The target is a helix-turn-helix transcriptional regulator from an unclassified Rhizobium, possibly a single domain of it.

Target sequence: MSSQISAYSKRSMPDLNDAELSILRLAANGYNSSRIAKETGIEIEGVKSAMQSAQIKLGATNGLQAVSIAIRCGYIGMERR

Starting antibody Fv, numbered sequentially along each chain: VH: EVQLVESGGGLVQPGGSLRLSCAASGFTFSDYYMVWVRQAPGKGLEWVAFIRSSDGTTYYADTMKGRFTISRDNSKNTLYLQMNSLRAEDTAVYYCTRTKPDYSYKRVWGQGTLVTVSS VL: DIQMTQSPSSLSASVGDRVTITCSASSSVYLLYWYQQKPGKSPKPWIYRASKLQSGVPSRFSGSGSGTDFTLTISSLQPEDFATYYCQHGFLLPWTFGQGTKVEIK

The two are predicted to dock like this:
């Protein structure tokens, strides 16, 4: 029921914006906030703020848990292929 | 209505300089990151430069680094591209566009301004 | 840098045909955009987040894919759909575009 969850699951979940989704995907691929800021041109405080906002929306206690929840609920995919 | 209008293009000799402008209206300009993208005649799109809204930090494509300077004036809602040491390969239509990291908004592009670098 | 490769470079199809354009990235893409460009005009935003249609885009258009492989599909080609279509990744710097796919009718 994880990465293949359809739009139906997302209807019952909080909406993440483009930055929040993309930052979670980068975090899932091992990027820390400093690298995300460097590679995107986004201010580091904006990256941290987006990650914190995503954590709050997903009910996560930290960034690792936020990534885990986002994958399980279908907000982001796990796979590179 | 959100609008971006580029100007300042024209014919210039190799080695010359040109300054492009992009006038913005219909949105809070200072909230957006601004971007130049170009397209050589009959060719694809190429990113040129990026400037942040908050502190004016800039990023450039490697091929333009050192020759082009992106800047903005938030009091005039205007984006600029100073192009120096122009080459034939810089001949293109130059577009400005806006972006920001959390937007769900549609991107907006200007109509473009043509720069021709020719003897 | 992420390289974006579109296939095919051009195609010719009849009104009513199903048309598929592919975009392959050299590494994972986080925000994937599609643009439609007609001769003499600026690129128009067409699809964002790989699959979401911009306002005013006909429902015959769709986008799909994730990671490195993306498609734009026109389910029933119309005369007004002749254009060049570009994919773009636009979150990581530098932004890069596919080389374009020119769609010609007939």
């Amino acid at each position: 029921m994880s990465s293949q969850i359809s739009a139906y699951s997302k209807r019952s979940m909080p909406d993440l914006n483009d930055a929040e989704l993309s930052i979670l995907r980068l975090a899932a691929n091992g990027y820390n906030s400093s690298r995300i800021a460097k590679e995107t041109g986004i201010e580091i405080e904006g990256v941290k703020s987006a990650m914190q906002s995503a954590q709050i929306k997903l009910g996560a206690t930290n960034g690792l848990q936020a990534v885990s929840i986002a994958i399980r609920c279908g907000y982001i995919g796990m796979e590179r292929r | 209505e959100v609008q971006l209008v580029e100007s300042g293009g024209g014919l210039v000799q190799p080695g010359g300089s040109l300054r492009l402008s992009c006038a913005a209206s219909g949105f809070t300009f200072s909230d957006y990151y601004m971007v130049w993208v170009r397209q050589a005649p009959g060719k694809g799109l190429e990113w040129v430069a990026f400037i942040r809204s908050s502190d004016g930090t800039t990023y450039y494509a490697d091929t333009m680094k050192g020759r082009f300077t992106i800047s903005r004036d938030n009091s005039k809602n205007t984006l600029y591209l100073q192009m120096n040491s122009l080459r034939a390969e810089d001949t293109a239509v130059y577009y400005c566009t806006r972006t920001k990291p959390d937007y769900s908004y549609k991107r907006v592009w200007g109509q473009g301004t043509l720069v021709t670098v020719s003897s | 840098d992420i390289q974006m490769t579109q296939s095919p470079s051009s195609l010719s199809a009849s009104v009513g045909d199903r048309v598929t354009i592919t975009c392959s990235a050299s590494s994972s893409v986080y925000l994937l955009y599609w643009y439609q460009q007609k001769p003499g005009k600026s690129p128009k935003p067409w699809i964002y987040r790989a699959s979401k249609l911009q306002s005013g885009v006909p429902s015959r258009f769709s986008g799909s894919g994730s990671g490195t492989d993306f498609t734009l599909t026109i389910s029933s080609l119309q005369p007004e759909d002749f254009a060049t279509y570009y994919c773009q990744h636009g979150f990581l710097l530098p932004w890069t575009f596919g080389q374009g796919t020119k769609v010609e009718i007939k």

Every structure here is computed, and every effect on binding is judged from those models rather than measured.

## Variant 1: VL F91N

We begin with VL F91N, which underperforms the starting design in silico. In CDR-L3, VL Phe91 rests against the target's Ser22, Ile23, Leu26, Thr40 and Ile42, a largely nonpolar patch. With asparagine in its place, the model cannot position the antibody with confidence. A small polar amide is probably a poor substitute for a ring that covers so much of this surface. The starting design remains the current lead.

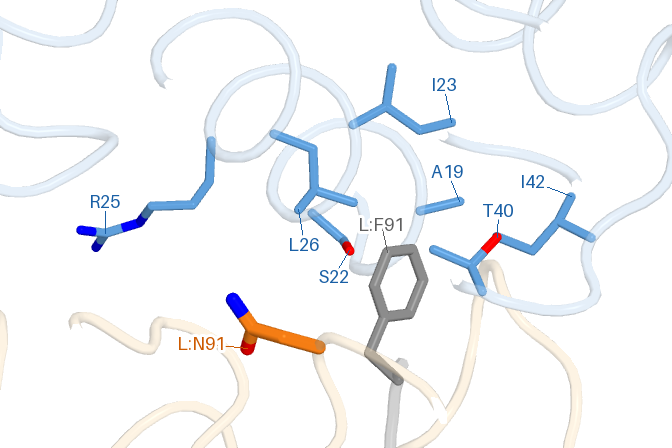
VL F91N near target Ser22, Ile23, Leu26, Thr40 and Ile42, with the old side chain in gray, the new one in orange and the target's residues in blue. Throughout, dashed lines are the polar contacts of just the one model drawn; the description keeps to bonds found in a majority of the models.

## Variant 2: VL S28D

VL S28D performs about the same as the current lead in silico. VL Ser28, in CDR-L1, has no consistent contact with the target. Aspartate puts a negative charge close to the target's Glu79, which is also negative. We might expect repulsion, but no clear penalty appears, perhaps because the charges can stay in water. The change is not kept.

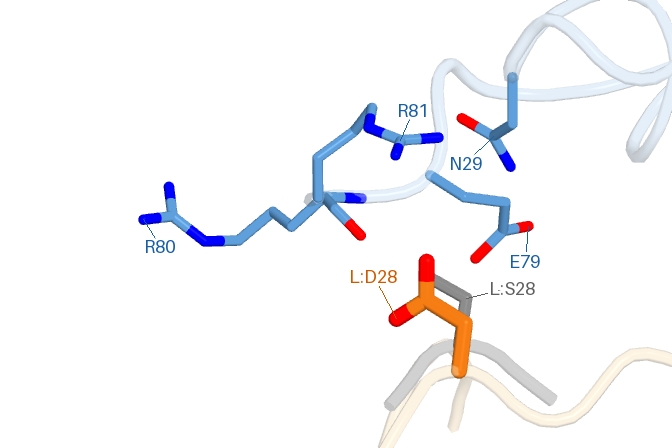
VL S28D with target Asn29, Glu79, Arg80 and Arg81.

## Variant 3: VL S28I

At the same position, VL S28I outperforms the current lead in silico. Where serine made no lasting contact, isoleucine packs against the target's Glu79. Glutamate has a short hydrocarbon stretch beneath its charge, and a branched nonpolar side chain can lean on it. That added packing may explain why isoleucine helps where aspartate did not.

Elsewhere, VH Asp102 gains a backbone-to-backbone hydrogen bond with target Asp18, while VL Arg49 stops packing on that residue. We carry this change forward.

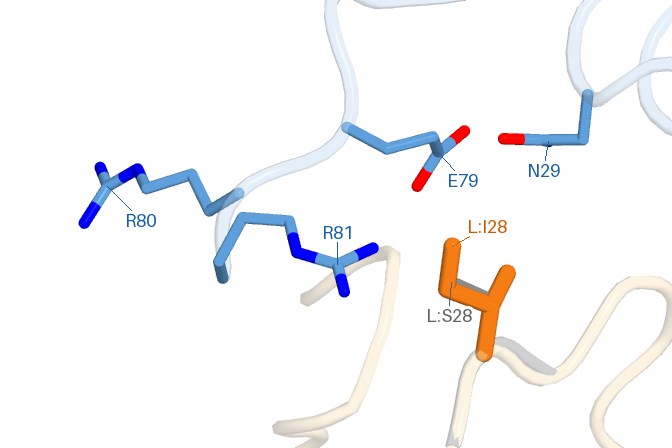
VL S28I with target Asn29, Glu79, Arg80 and Arg81.

## Variant 4: VL F91W

VL F91W underperforms in silico by a wide margin. In the current lead, VL Phe91 touches target Ala19 as well as Ser22, Ile23, Leu26, Thr40 and Ile42. Tryptophan yields no reliable model of the complex. Since both a smaller polar residue and a larger aromatic one do worse, the site seems to select for shape as well as nonpolar character. Phenylalanine stays.

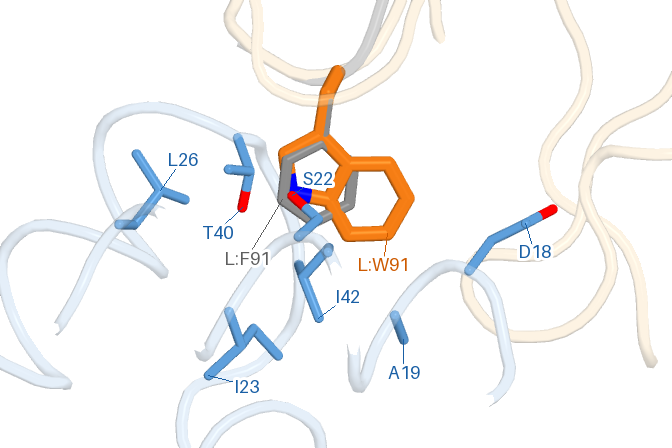
VL F91W with target Ala19, Ser22, Ile23, Leu26, Thr40 and Ile42.

## Variant 5: VH Y33H

Moving to the heavy chain, VH Y33H heavily underperforms the current lead in silico. VH Tyr33, in CDR-H1, packs against Ile42 and Glu43 in a target loop and hydrogen-bonds to Glu43. With histidine, the binding arrangement becomes uncertain. Histidine is aromatic and can donate a hydrogen bond, but it is shorter and may be unable to reach the glutamate. We keep tyrosine.

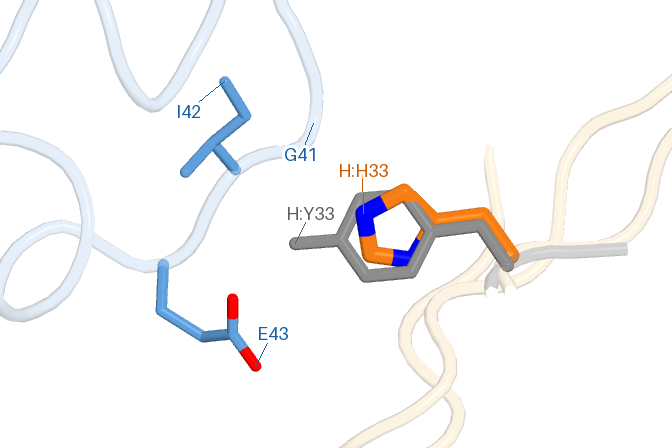
VH Y33H with target Gly41, Ile42 and Glu43.

## Variant 6: VH R52K

With VH R52K, the design underperforms sharply in silico. VH Arg52, in CDR-H2, hydrogen-bonds to the backbone of target Gly41 and lies against Gly41 and Glu43. Lysine preserves the positive charge, yet the prediction settles on no convincing complex. Charge alone is apparently not enough: arginine's flat guanidinium group offers a packing face and a spread of hydrogen-bond donors that lysine lacks. The current lead stands.

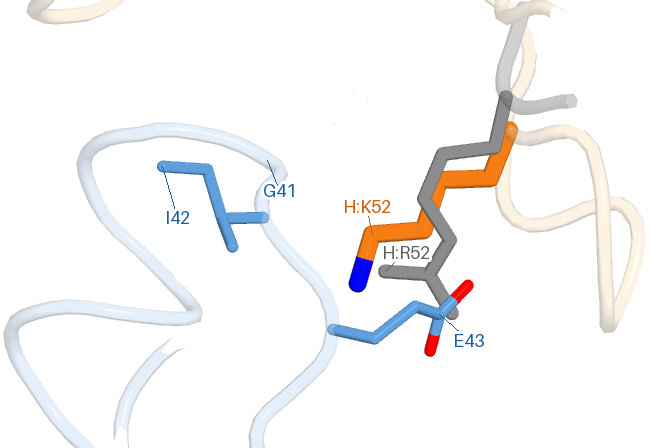
VH R52K with target Gly41, Ile42 and Glu43.

## Variant 7: VH S53A

Next door, VH S53A leaves in silico performance essentially unchanged. Serine only grazes target Glu43, and alanine does the same. The hydroxyl therefore seems to contribute little, even beside a position as sensitive as VH Arg52. The change is set aside.

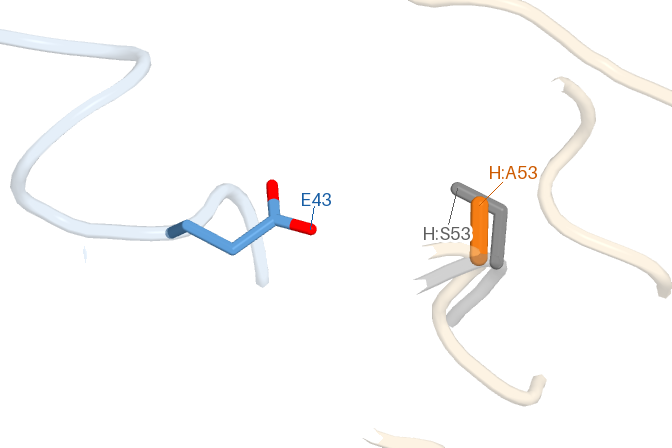
VH S53A with target Glu43.

## Variant 8: VH Y33L

VH Y33L strongly underperforms the current lead in silico. It removes the tyrosine that packs on target Ile42 and Glu43 and hydrogen-bonds to Glu43, and the model finds no dependable placement for the antibody. Leucine offers nonpolar bulk but no side-chain donor. Taken with histidine, this suggests that the position needs tyrosine's combination of ring, reach and hydroxyl, so tyrosine stays.

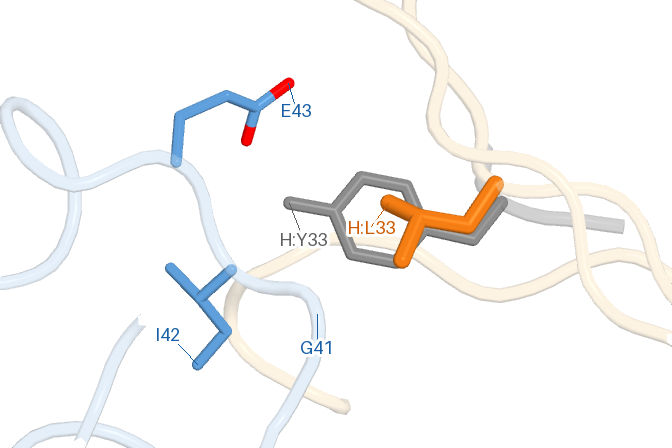
VH Y33L with target Gly41, Ile42 and Glu43.

## Variant 9: VL P94R

Back in CDR-L3, VL P94R outperforms the current lead in silico. VL Pro94 has no regular contact with the target, and arginine only brushes target Glu39, so direct contact does little to explain the gain.

More happens elsewhere. VL Tyr30 now packs on target Ile76 and hydrogen-bonds to the backbone of Gly77, giving up its backbone hydrogen bond to Arg25. VL Phe91 adds contact with target Asp18, while VH Tyr33 loses its packing on Ile42 and VH Tyr59 its packing on Gly41. Removing proline may let the loop settle differently, or the positive charge may suit the acidic surface nearby; this variant cannot separate the two. It becomes the current lead, carrying VL S28I + P94R.

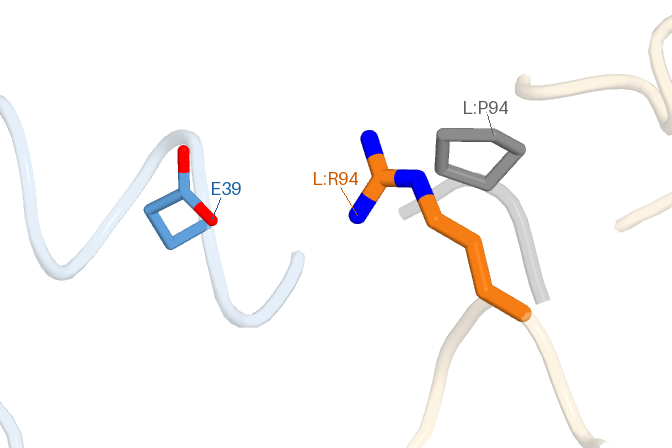
VL P94R with target Glu39.

## Variant 10: VL Y30E

The CDR-L1 change VL Y30E also outperforms the current lead in silico. VL Tyr30 packs on target Arg25, Ile76 and Gly77 and hydrogen-bonds to the Gly77 backbone. Glutamate retains the packing on Arg25 and Ile76 and a hydrogen bond to Gly77, and adds a salt bridge with Arg25. The likely benefit is that it answers a positive charge on the target's helix while still doing most of the ring's work.

Nearby, VL Ile28 picks up target Gly77 and VL Leu31 picks up Leu21, although VH Pro101 loses its backbone hydrogen bond with Ala19. The current lead is now VL S28I + Y30E + P94R.

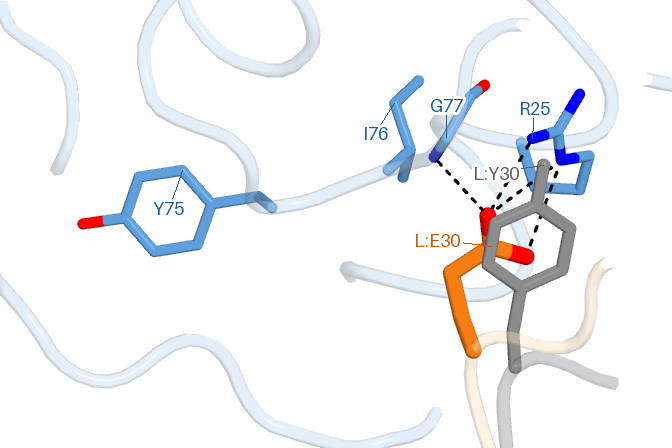
VL Y30E with target Arg25, Tyr75, Ile76 and Gly77.

## Variant 11: VL L31Y

One residue along, VL L31Y underperforms in silico. VL Leu31 packs against Asp18 and Leu21 on the target's helix. Tyrosine packs against Asp18 and Ser22 instead and hydrogen-bonds to the backbone of both. VH Pro101 and Asp102 also gain backbone hydrogen bonds, with target Ala19 and Asp18 respectively.

However, the leucine-to-leucine contact is gone. VL Ile28 also loses target Gly77, VL Glu30 loses Ile76, and VH Tyr59 loses its hydrogen bond to the Lys38 backbone. The larger ring may disturb the fit of CDR-L1 by more than the new hydrogen bonds repay. We stay with leucine.

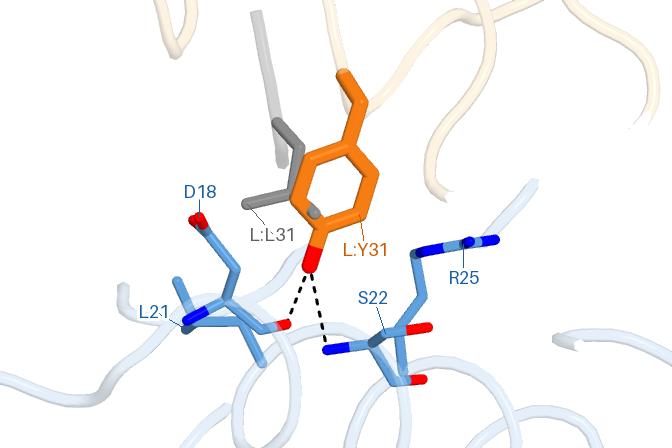
VL L31Y with target Asp18, Leu21, Ser22 and Arg25.

## Variant 12: VH Y103T

VH Y103T is on a par with the current lead in silico. Neither tyrosine nor threonine at this CDR-H3 position holds a contact with the target, which probably explains why losing a large ring matters so little. VL Ile28 gains packing on target Met78 without an evident benefit, and the change is not adopted.

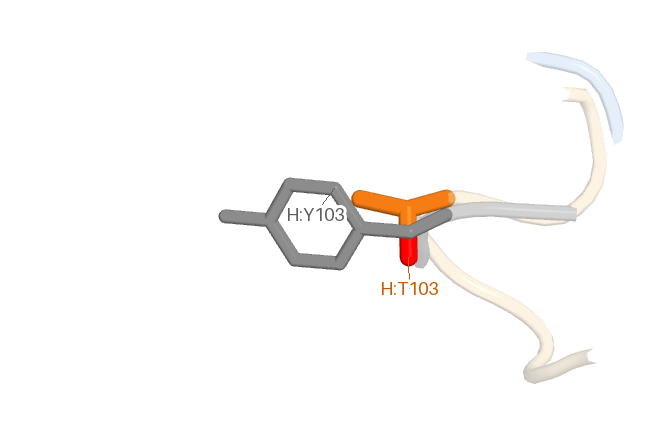
VH Y103T, with no target residue close enough to be drawn.

## Variant 13: VH D102W

In silico, VH D102W roughly matches the current lead. By now, VH Asp102 no longer has a stable contact with the target. Tryptophan reaches target Ala19 and Ala50, while VH Ser104 gains packing on Asp18 and VL Ile28 on Met78. The contacts do not explain why this brings no gain, and they remind us that touching more of the target need not improve a prediction. Aspartate stays.

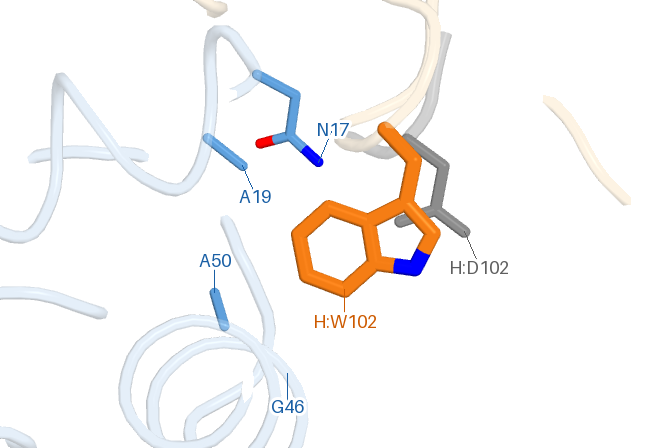
VH D102W with target Asn17, Ala19, Gly46 and Ala50.

## Variant 14: VL L92R

VL L92R neither outperforms nor underperforms the current lead in silico. In CDR-L3, it exchanges leucine's packing on target Ile42 for a salt bridge with Glu39. VH Pro101, Asp102 and Ser104 gain backbone hydrogen bonds around target Asp18 and Ala19. Meanwhile, VL Leu31 loses target Leu21, VL Tyr33 loses its hydrogen bond to Asp18, and VH Tyr59 loses its bond to Lys38. The gains and losses appear to cancel, and we leave the current lead as it is.

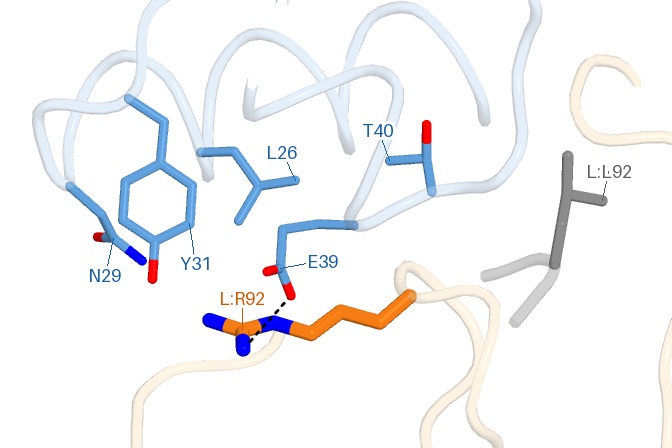
VL L92R, with the old binder laid onto the new pose, beside target Leu26, Glu39 and Thr40.

## Variant 15: VL Q54H

VL Q54H makes no appreciable difference in silico. This CDR-L2 position forms no persistent target contact as either glutamine or histidine, so its chemistry probably matters little to the interface. VH Tyr59 gains packing on target Gly41 and VL Ile28 on Met78, but the change is not carried forward.

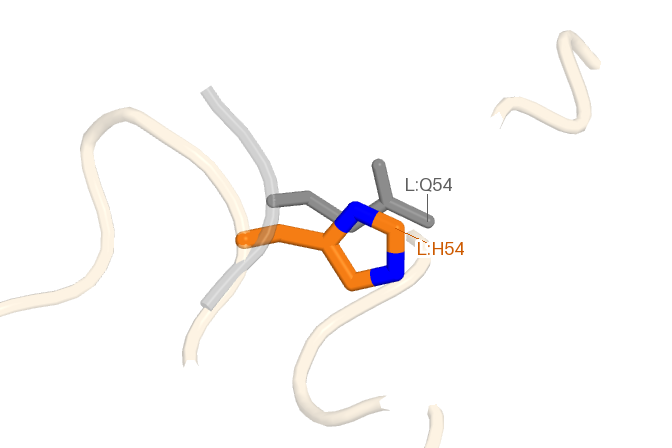
VL Q54H, with no target residue near enough to be shown.

## Variant 16: VL L93G

VL L93G underperforms the current lead in silico. VL Leu93, in CDR-L3, packs against target Thr40 and Gly41, where a helix gives way to a loop. Glycine makes a backbone-to-backbone hydrogen bond with Thr40 instead, and VH Tyr59 gains packing on Gly41. These apparently cannot replace the side chain, and glycine may also loosen the CDR. Leucine is retained.

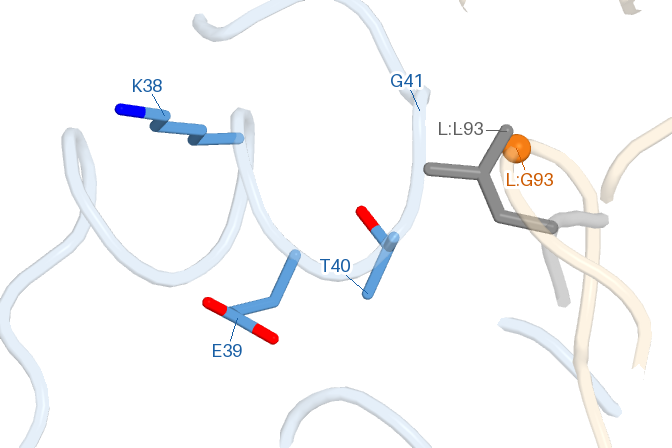
VL L93G with target Lys38, Glu39, Thr40 and Gly41.

## What this target wants

The best design overall is VL S28I + Y30E + P94R, with VH unchanged. It outperforms the starting design in silico by a large margin, although confidence in its predicted interface is only moderate.

Final sequence: VH: EVQLVESGGGLVQPGGSLRLSCAASGFTFSDYYMVWVRQAPGKGLEWVAFIRSSDGTTYYADTMKGRFTISRDNSKNTLYLQMNSLRAEDTAVYYCTRTKPDYSYKRVWGQGTLVTVSS VL: DIQMTQSPSSLSASVGDRVTITCSASSIVELLYWYQQKPGKSPKPWIYRASKLQSGVPSRFSGSGSGTDFTLTISSLQPEDFATYYCQHGFLLRWTFGQGTKVEIK

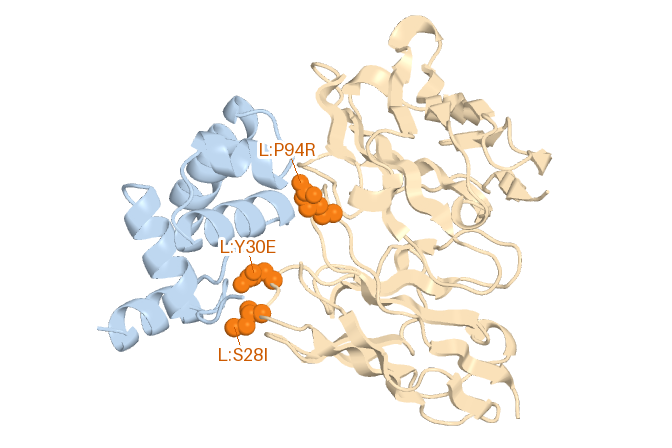
The whole final complex, with the target in pale blue, the binder in pale orange and the side chains that differ from the start as orange spheres.

The predictions favor keeping VH Tyr33 and Arg52 to hydrogen-bond with the target's loop from Gly41 to Glu43, supported by VH Phe50 and Ser54. They favor phenylalanine at VL 91, between that loop and the helix bearing target Ala19 and Ser22. Leucine is preferred at VL 31, against target Leu21, and at VL 93, against Thr40 and Gly41.

The modelled gains come from nonpolar packing at VL 28 beside target Glu79, an acidic side chain at VL 30 facing Arg25, and arginine at VL 94, whose benefit may be indirect. VL Arg49 and Lys52 also form salt bridges with the target's acidic patch at Asp15 and Asp18, though neither was varied.

The predictions argue against shortening VH Tyr33, swapping VH Arg52 for lysine, replacing VL Phe91 with something smaller and polar or bulkier, and trading the leucine packing at VL 31 or 93 for backbone hydrogen bonds. The changes tried at VH 53, 102 and 103 and VL 54 and 92 make little predicted difference. What the models reward here is well-matched packing or charge added around an undisturbed core.